Substitutions in a minibinder against a Herbidospora hemerythrin domain-containing protein

The binder covers a helical surface on a hemerythrin domain-containing protein from Herbidospora. Leucine, valine, alanine and threonine side chains form a low, largely nonpolar patch there, bordered by arginines, acidic residues and a histidine. All the structures and outcomes described here are predicted by a model, and none has been checked at the bench.

The target sequence is: MDRRTTVEPDQDLDVIIVLTRQHALIRDLFDEVERSQPADRRETFGRLVRLLAVHEEAEEVVVHPVALARLNGGAEIVASRRQEAGHVRELIRRLDPDSPDFTRDLEVLRATVFAHVTAEERYEYAALDSVTSAAERHAMAEGVRETFRH

The starting binder, a helical protein of 78 residues, is: MSEQARRRQRFLEDLVRIARVLRDNPGAYDPALVRGLLDLWAEQFTEVGPIARRTGDPERVDELLREFEELLREVRAQ

The predicted pose of the binder on its target:
């Protein structure tokens, strides 16, 4: 009897893969907001904002402590990421789906978020693979899932 | 040019386009926020630019950098 021959791929259990997938979801949600009819913008933008907030919390709780402890220049890296997250929050606060300026302001937000996630991939994620074991990245992935629940 | 190189170059092109948005909309955002955004985007040119030059089209990247720096000056003067 073949019950279960598949184990979750290592990619699903690796924090780098999990967070990179969240970056792809963020990109997709930006595209969805940009395509949304005015009547749907508030709801689709709300989903984008929620994903951004939960993703950033996961970075701060799970990735930043490891970056601080193990990366050369980790304190500077984390400080830069936190400053960027502050800019994102301020832009989100002023965005209004019903404003005639929404499309312009969304473009500015998108450029800011994309610069931020690009820096995460270039510095944190690339370096994490060299300073952590697979088991450690598995535990970090569980930590990311925990932040989504709490 | 590889897909990765095309993506890096497009990213830099998008930064120039958004800097024009800031130039064309003076006063749309708090000045401190604008300075922070420009600093973030300028950092991306410093970090991505050399890779994009090496793997893609160095003349195009140099054009983008020159235009970005001019836009920075214009926005900061506002």
């Amino acid at each position: 009897m073949d019950r279960r021959t598949t184990v979750e791929p290592d990619q699903d259990l690796d924090v780098i893969i999990v967070l990179t997938r969240q970056h792809a979801l963020i990109r997709d949600l930006f595209d969805e907001v940009e395509r949304s009819q005015p009547a749907d913008r508030r709801e689709t933008f709300g989903r984008l904002v929620r994903l951004l907030a939960v993703h950033e919390e996961a970075e701060e709780v799970v990735v930043h402590p490891v970056a601080l402890a193990r990366l050369n220049g980790g304190a500077e890296i984390v400080a830069s990421r936190r400053q960027e997250a502050g800019h994102v929050r301020e832009l989100i606060r002023r965005l209004d789906p019903d404003s005639p300026d929404f499309t312009r302001d969304l473009e500015v937000l998108r450029a800011t978020v994309f610069a931020h996630v690009t820096a995460e991939e270039r510095y944190e994620y690339a370096a994490l693979d060299s300073v952590t074991s697979a088991a450690e990245r598995h535990a970090m992935a569980e930590g990311v899932r925990e932040t989504f629940r709490h | 040019m590889s897909e990765q190189a095309r993506r890096r170059q497009r990213f830099l092109e998008d930064l120039v386009r958004i800097a024009r948005v800031l130039r064309d909309n003076p006063g749309a955002y708090d000045p401190a926020l604008v300075r922070g955004l420009l600093d973030l985007w300028a950092e991306q040119f410093t970090e991505v630019g050399p890779i994009a030059r090496r793997t893609g089209d160095p003349e195009r990247v140099d054009e983008l950098l020159r235009e970005f720096e001019e836009l920075l000056r214009e926005v900061r003067a506002q």

The binder meets the target with its first two helices and the loop between them. Each candidate is made from the best design so far, called the parent sequence, and is compared with it.

The first candidate combines L37T and L40A, and it underperforms the parent sequence in silico. On the binder's second helix, Leu37 lies against target His87, Leu91 and Thr112, while Leu40 covers target Glu84, Thr112 and Ala115. Threonine only grazes His87 and Thr112, and alanine makes no lasting contact. Lost nonpolar packing is the likely cost, though it cannot be assigned to either substitution alone.

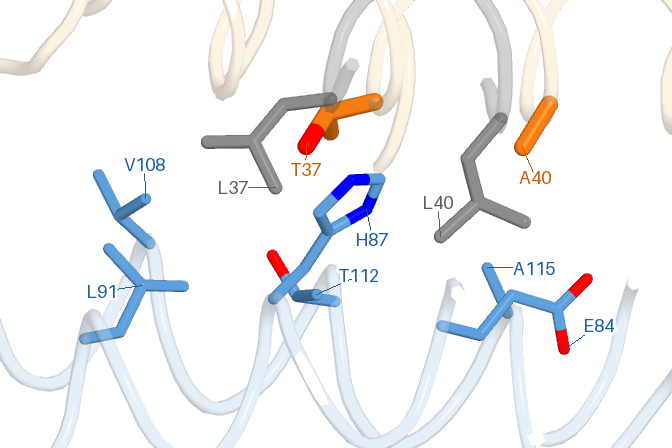
L37T and L40A near target His87, Leu91, Thr112 and Ala115, with old side chains in gray, new ones in orange and target residues in blue. Throughout, dashed lines are the polar contacts of just the one model drawn; the description keeps to bonds found in a majority of the models.

R17G, in the first helix, leaves the score about where it was. Binder Arg17 forms a salt bridge with target Glu107, and glycine gives it up. The ion pair seems to contribute little, perhaps because water solvates both charges well when they are apart. The parent sequence stays, as it does after any tie.

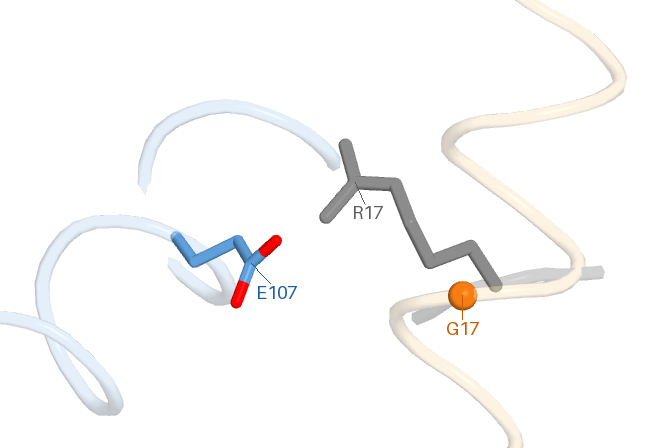
R17G beside target Glu107.

With I18K and Q44M together, the candidate is far inferior by the score. Binder Ile18 rests on target Glu107, Val108 and Ala111, and binder Gln44 on target Ala115. The new complex cannot be modelled with confidence, so there are no new contacts to interpret. A lysine charge against nonpolar surface is a plausible problem, but the methionine may contribute.

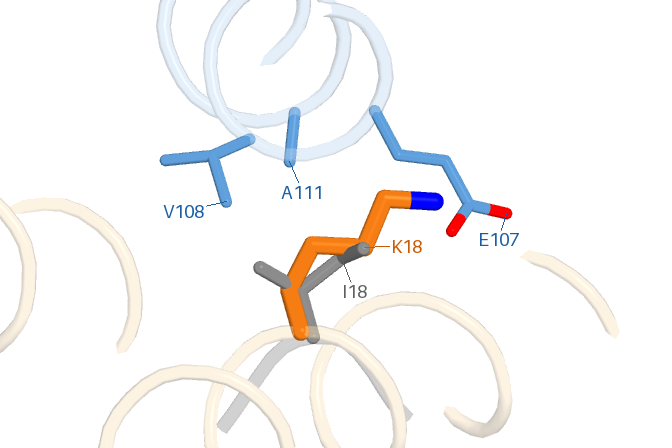
I18K with target Glu107, Val108 and Ala111.

Pairing I18Y with Y29E underperforms by a wide margin in silico. Tyr29, in the binder's loop, lies against target Leu91, Arg94 and Val108 and hydrogen-bonds to Asp105. Glutamate would remove the ring and bring a negative charge toward that aspartate, while tyrosine at position 18 may crowd the target helix. Both ideas are tentative, since this candidate has no reliable placement either.

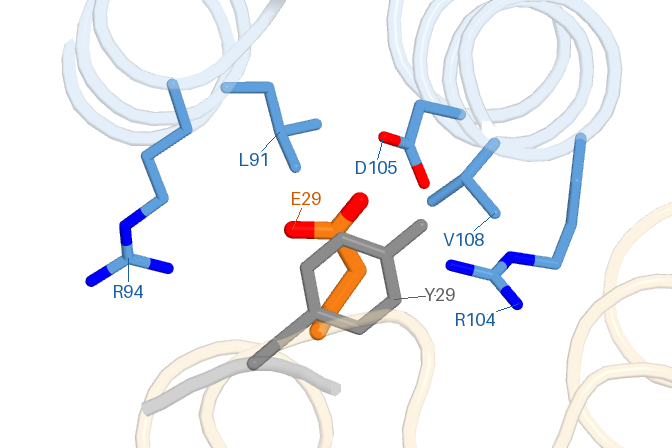
Y29E among target Leu91, Arg94, Asp105 and Val108.

The candidate carrying A28D and W41L is inferior by the score. In the binder's loop, Asp28 keeps the backbone hydrogen bond to target Arg94 and adds a salt bridge to Arg104. In the second helix, Leu41 loses the hold that tryptophan has on target Val108 and Ala111, and binder Leu37 and Leu40 shed some packing too. The large indole may help seat this helix, although the pair does not isolate its effect.

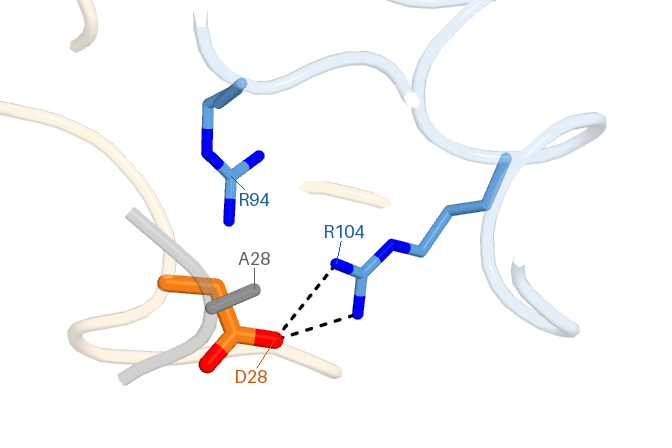
A28D near target Arg94 and Arg104.

R17Q performs much like the parent sequence in silico. Glutamine loses the salt bridge to target Glu107 and finds no steady partner, which agrees with the glycine result: binder Arg17 appears dispensable here.

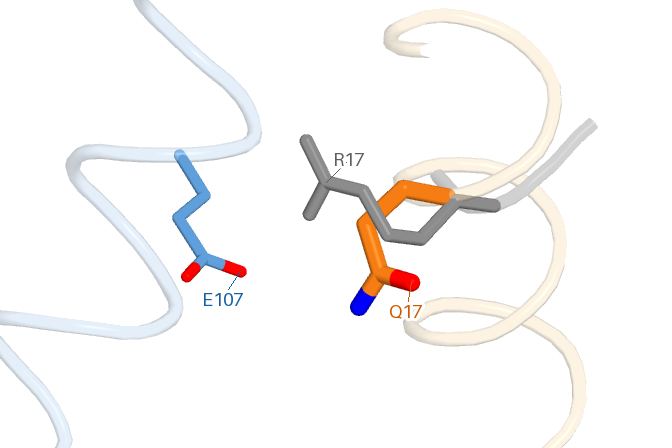
R17Q next to target Glu107.

Combining N25S with L33V makes no appreciable difference to the score. Binder Ser25 still touches target Arg104 but lacks the asparagine's hydrogen bond, and binder Tyr29 now bonds to that arginine. Val33, on the second helix, meets the same target residues as leucine: His87, Glu90 and Leu91. A smaller nonpolar side chain seems sufficient there, despite some loss of neighboring packing.

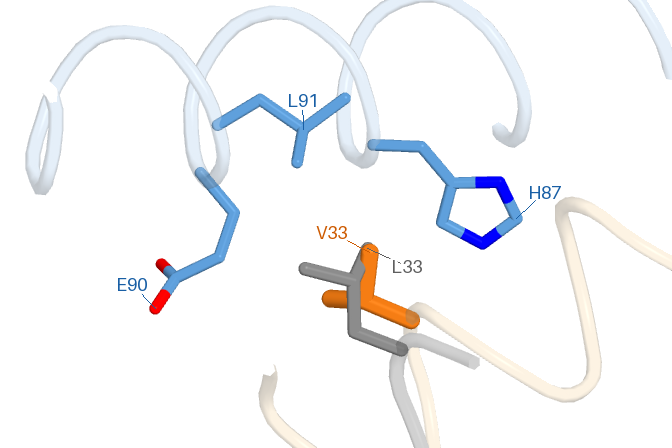
L33V against target His87, Glu90 and Leu91.

Y29I on its own is far inferior by the score. Isoleucine only brushes target Leu91 and Val108, no longer lies against Arg94 and has no hydroxyl for Asp105. Binder Ala28 also loses its backbone bond to target Arg94. Hydrophobicity alone is evidently insufficient, and the reach and flat face of an aromatic ring probably help hold the loop in place.

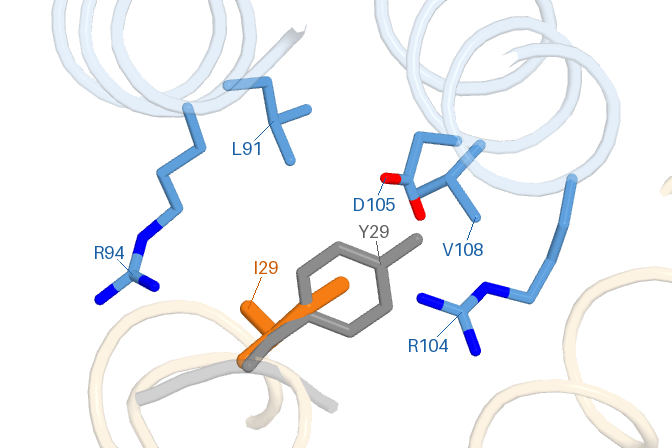
Y29I with target Leu91, Arg94, Asp105 and Val108.

L33N and G36Q, both in the second helix, together underperform heavily in silico. Binder Gln36 packs against target His87 and hydrogen-bonds to it, where glycine hardly reaches. Asn33, however, only skims target His87 and Glu90, and both it and binder Leu37 lose target Leu91. The new polar bond may be poor compensation for uncovering that leucine, though the two substitutions cannot be separated.

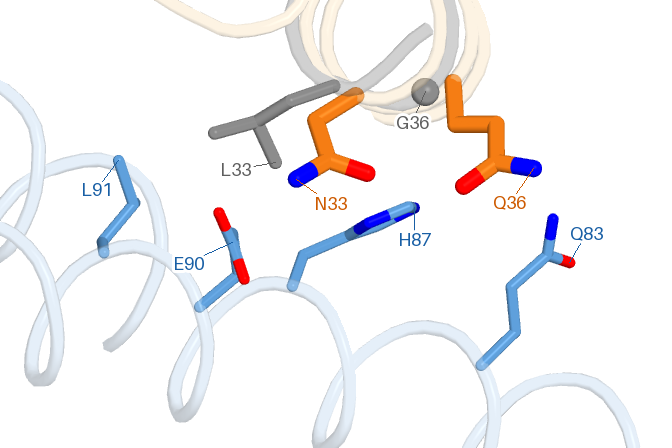
L33N and G36Q near target Gln83, His87, Glu90 and Leu91.

A28E is inferior to the parent sequence by the score. The binder's new glutamate retains the backbone bond to target Arg94 and adds salt bridges to Arg94 and Arg104, while binder Leu40 slips off target Thr112. These contacts do not readily explain the result. Both candidates with an acid at position 28 fare worse, so an added salt bridge is no assurance of stronger predicted binding.

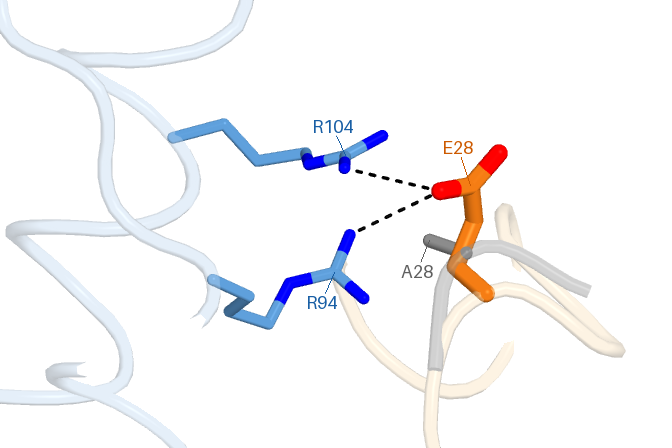
A28E with target Arg94 and Arg104.

The candidate with V48Q and L65A outperforms the parent sequence in silico. Neither original residue touches the target steadily. Binder Gln48 gains a backbone hydrogen bond with target Tyr123, while Ala65, in the third helix, stays out of the interface. Elsewhere, binder Leu15 takes over from Ile18 on target Ala111, binder Trp41 bonds to target Thr112, and binder Gln44 bonds to the backbone of target Ala115. Binder Asn25 loses its bond to target Arg104, and binder Leu33 leaves target Leu91. Such scattered changes suggest that the binder settles differently, with neither substitution clearly responsible. Both are carried forward.

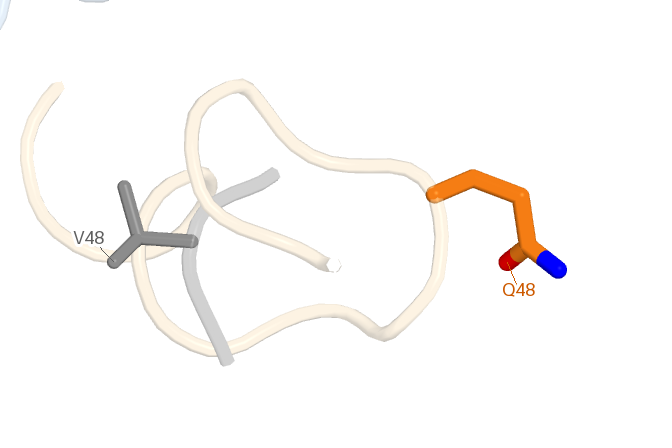
V48Q with the old binder laid onto the new pose, and no target residue close enough to be drawn.

I18G is superior by the score to this new parent sequence. Where binder Ile18 presses on target Glu107 and Val108, glycine makes only glancing contact with them and with Ala111. More of the first helix now engages: Phe11 packs against target Thr118, Asp14 against target Arg110, and Arg17 against target Glu107. In exchange, binder Gln44 and Gln48 lose hydrogen bonds. Removing the side chain probably lets the helices approach more closely, which would also fit the poor results of the pairs containing lysine or tyrosine here. Gly18 joins the parent sequence.

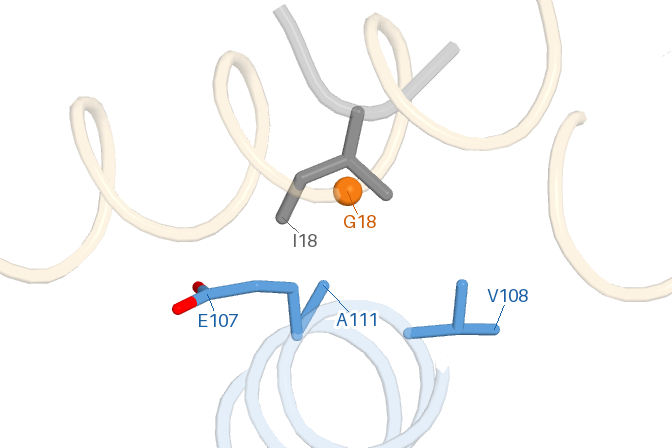
I18G facing target Glu107, Val108 and Ala111.

Q48V restores the starting valine and scores about level with the parent sequence. Binder Gln48 by now rests on target Thr118, which valine scarcely reaches. With Gly18 and Ala65 present, the glutamine seems unnecessary, although this does not settle its role before Gly18 is introduced.

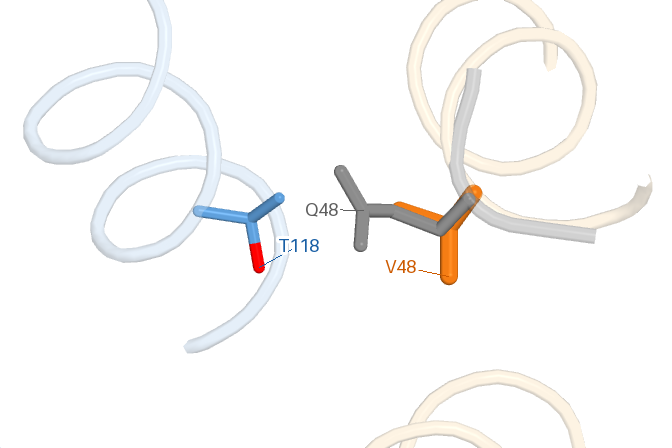
Q48V beside target Thr118.

R10Q with A28W neither outperforms nor underperforms in silico. Binder position 10 loses a faint contact with target Arg27. Binder Trp28 does much more than alanine, lying against target Asp101 and Arg104 and bonding to Asp105 and, through the backbone, Arg94. Meanwhile binder Arg17 loses its salt bridge. The effects may cancel, or each may be small.

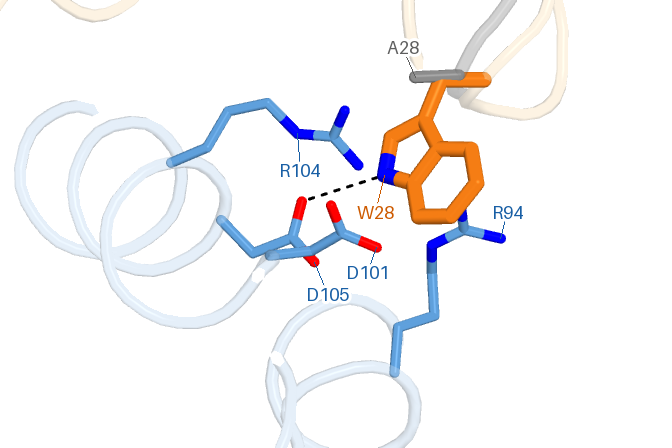
A28W among target Arg94, Asp101, Arg104 and Asp105.

For D14E with L33R, the score is essentially unchanged. Binder Glu14 preserves the aspartate's salt bridges to target Arg27 and Arg110. Binder Arg33 covers target His87 and Glu90 as leucine does and adds a hydrogen bond to the histidine, while a few contacts lapse elsewhere. Its long aliphatic stem may supply packing that leucine and valine offer but asparagine does not.

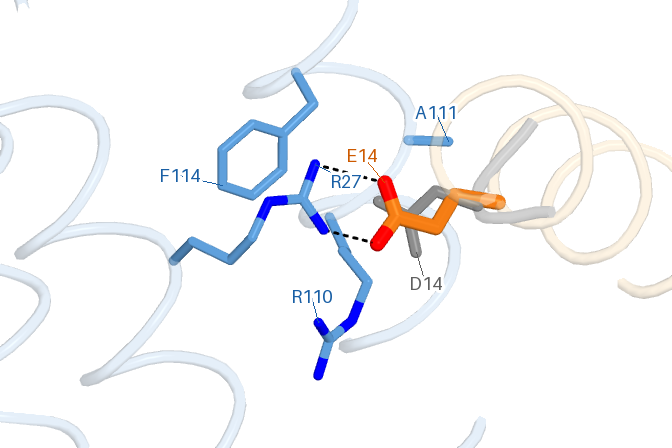
D14E with target Arg27, Arg110, Ala111 and Phe114.

Y29W is on a par with the parent sequence in silico. The binder's tryptophan lies on target Asp105 and Val108, giving up tyrosine's hydrogen bond and its contact with Leu91. Binder Leu33 picks up that leucine, and binder Leu22 reaches target Val108. Set beside Y29I in the earlier background, this suggests that the aromatic ring matters more than the hydroxyl.

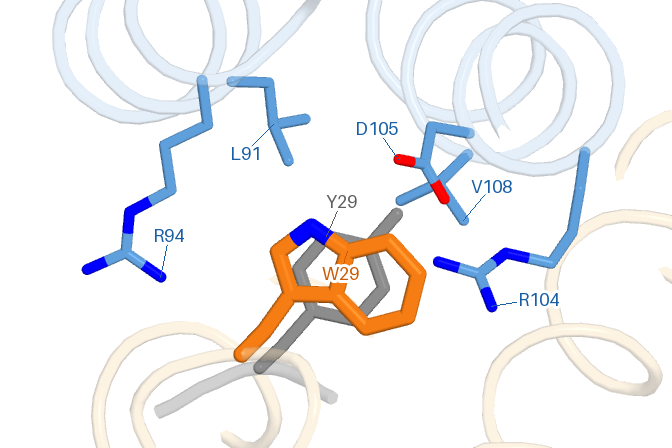
Y29W near target Leu91, Asp105 and Val108.

The score hardly moves with N25W. Tryptophan in the binder's loop keeps contact with target Arg104 but loses the asparagine's hydrogen bond. As with serine, that bond appears optional, and the site accommodates very different sizes.

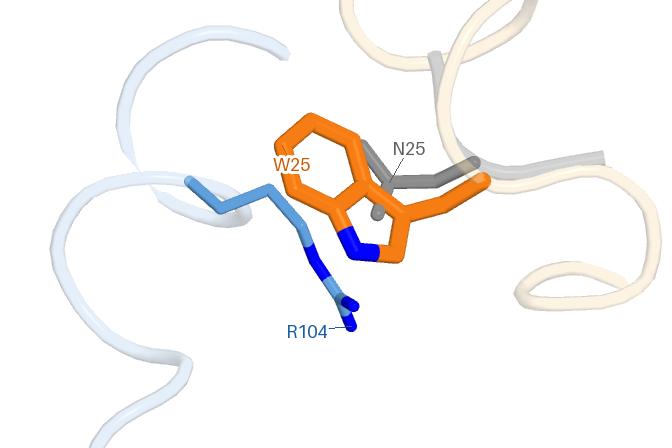
N25W alongside target Arg104.

Q48L matches the parent sequence in silico. The binder trades glutamine's packing on target Thr118 for a light touch on Arg122. It gains contacts from Arg7 to target Arg27 and from Leu33 to target Leu91, and loses the Arg17 salt bridge. Glutamine, valine and leucine all serve, as might be expected at the edge of an interface.

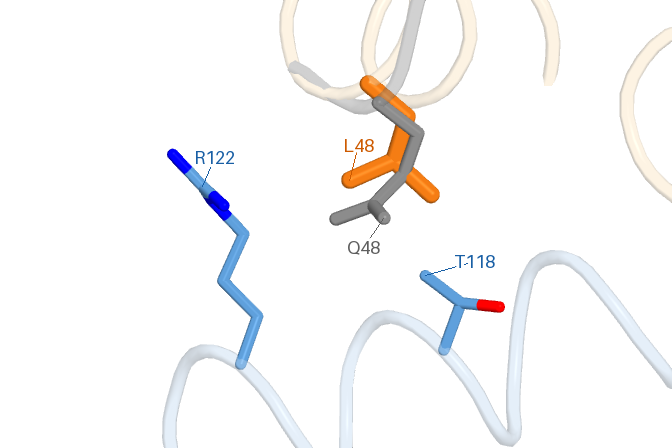
Q48L near target Thr118 and Arg122.

L40N is neither superior nor inferior by the score. Binder Asn40 stays on target Glu84 but leaves Ala115, and binder Trp41 loses both its packing and its hydrogen bond with target Thr112. This tolerance hints that L37T is the costlier half of its pairing with L40A, though both the replacement and the background differ.

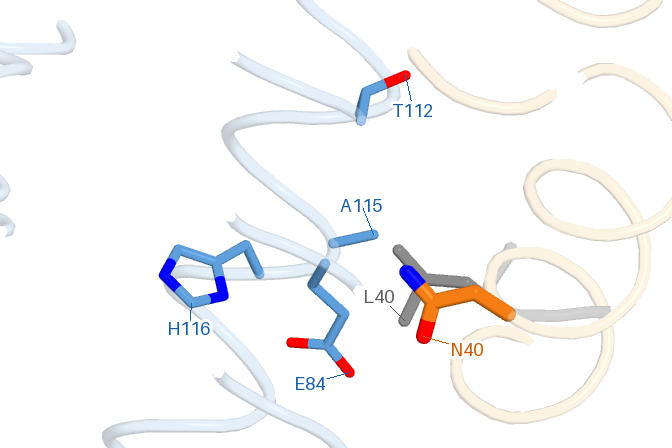
L40N with target Glu84, Thr112, Ala115 and His116.

The best design overall carries I18G, V48Q and L65A. It is far superior to the start by the score, and its interface is predicted with confidence. Its sequence is: MSEQARRRQRFLEDLVRGARVLRDNPGAYDPALVRGLLDLWAEQFTEQGPIARRTGDPERVDELAREFEELLREVRAQ

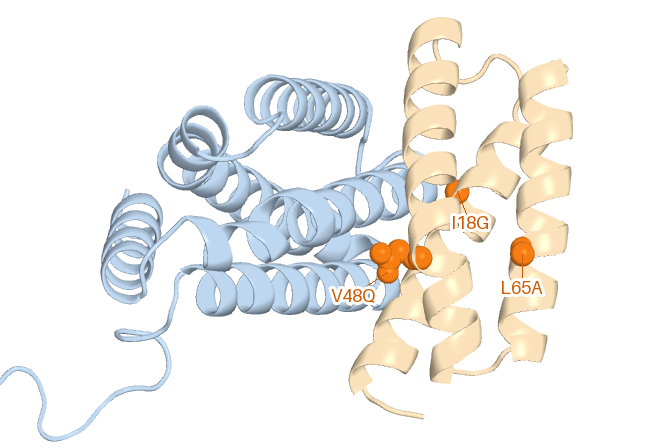
The whole final complex, with the target in pale blue, the binder in pale orange and the side chains that differ from the start as orange spheres.

The predictions favor a binder that lies close against the target's nonpolar patch. The clearest preferences are glycine at binder position 18, opposite target Val108 and Ala111, and an aromatic ring at position 29, beside target Asp105 and Val108. Paired substitutions give less direct support for binder Leu37 and Trp41, and for a side chain with aliphatic surface at position 33. In the final model, binder Phe11, Leu15 and Val21 extend the packing, and an acid at position 14 pairs with target Arg27 and Arg110, though no candidate tests whether these contacts are needed.

Binder positions 17, 25 and 48 tolerate variety, and position 40 accepts asparagine. The predictions disfavor a nonaromatic residue at position 29 and an acid at 28 and, less certainly, long or bulky side chains at 18, short polar ones at 33 or 37, and a smaller one at 41. On this surface they favor a close fit and preserved nonpolar packing over extra salt bridges around the rim.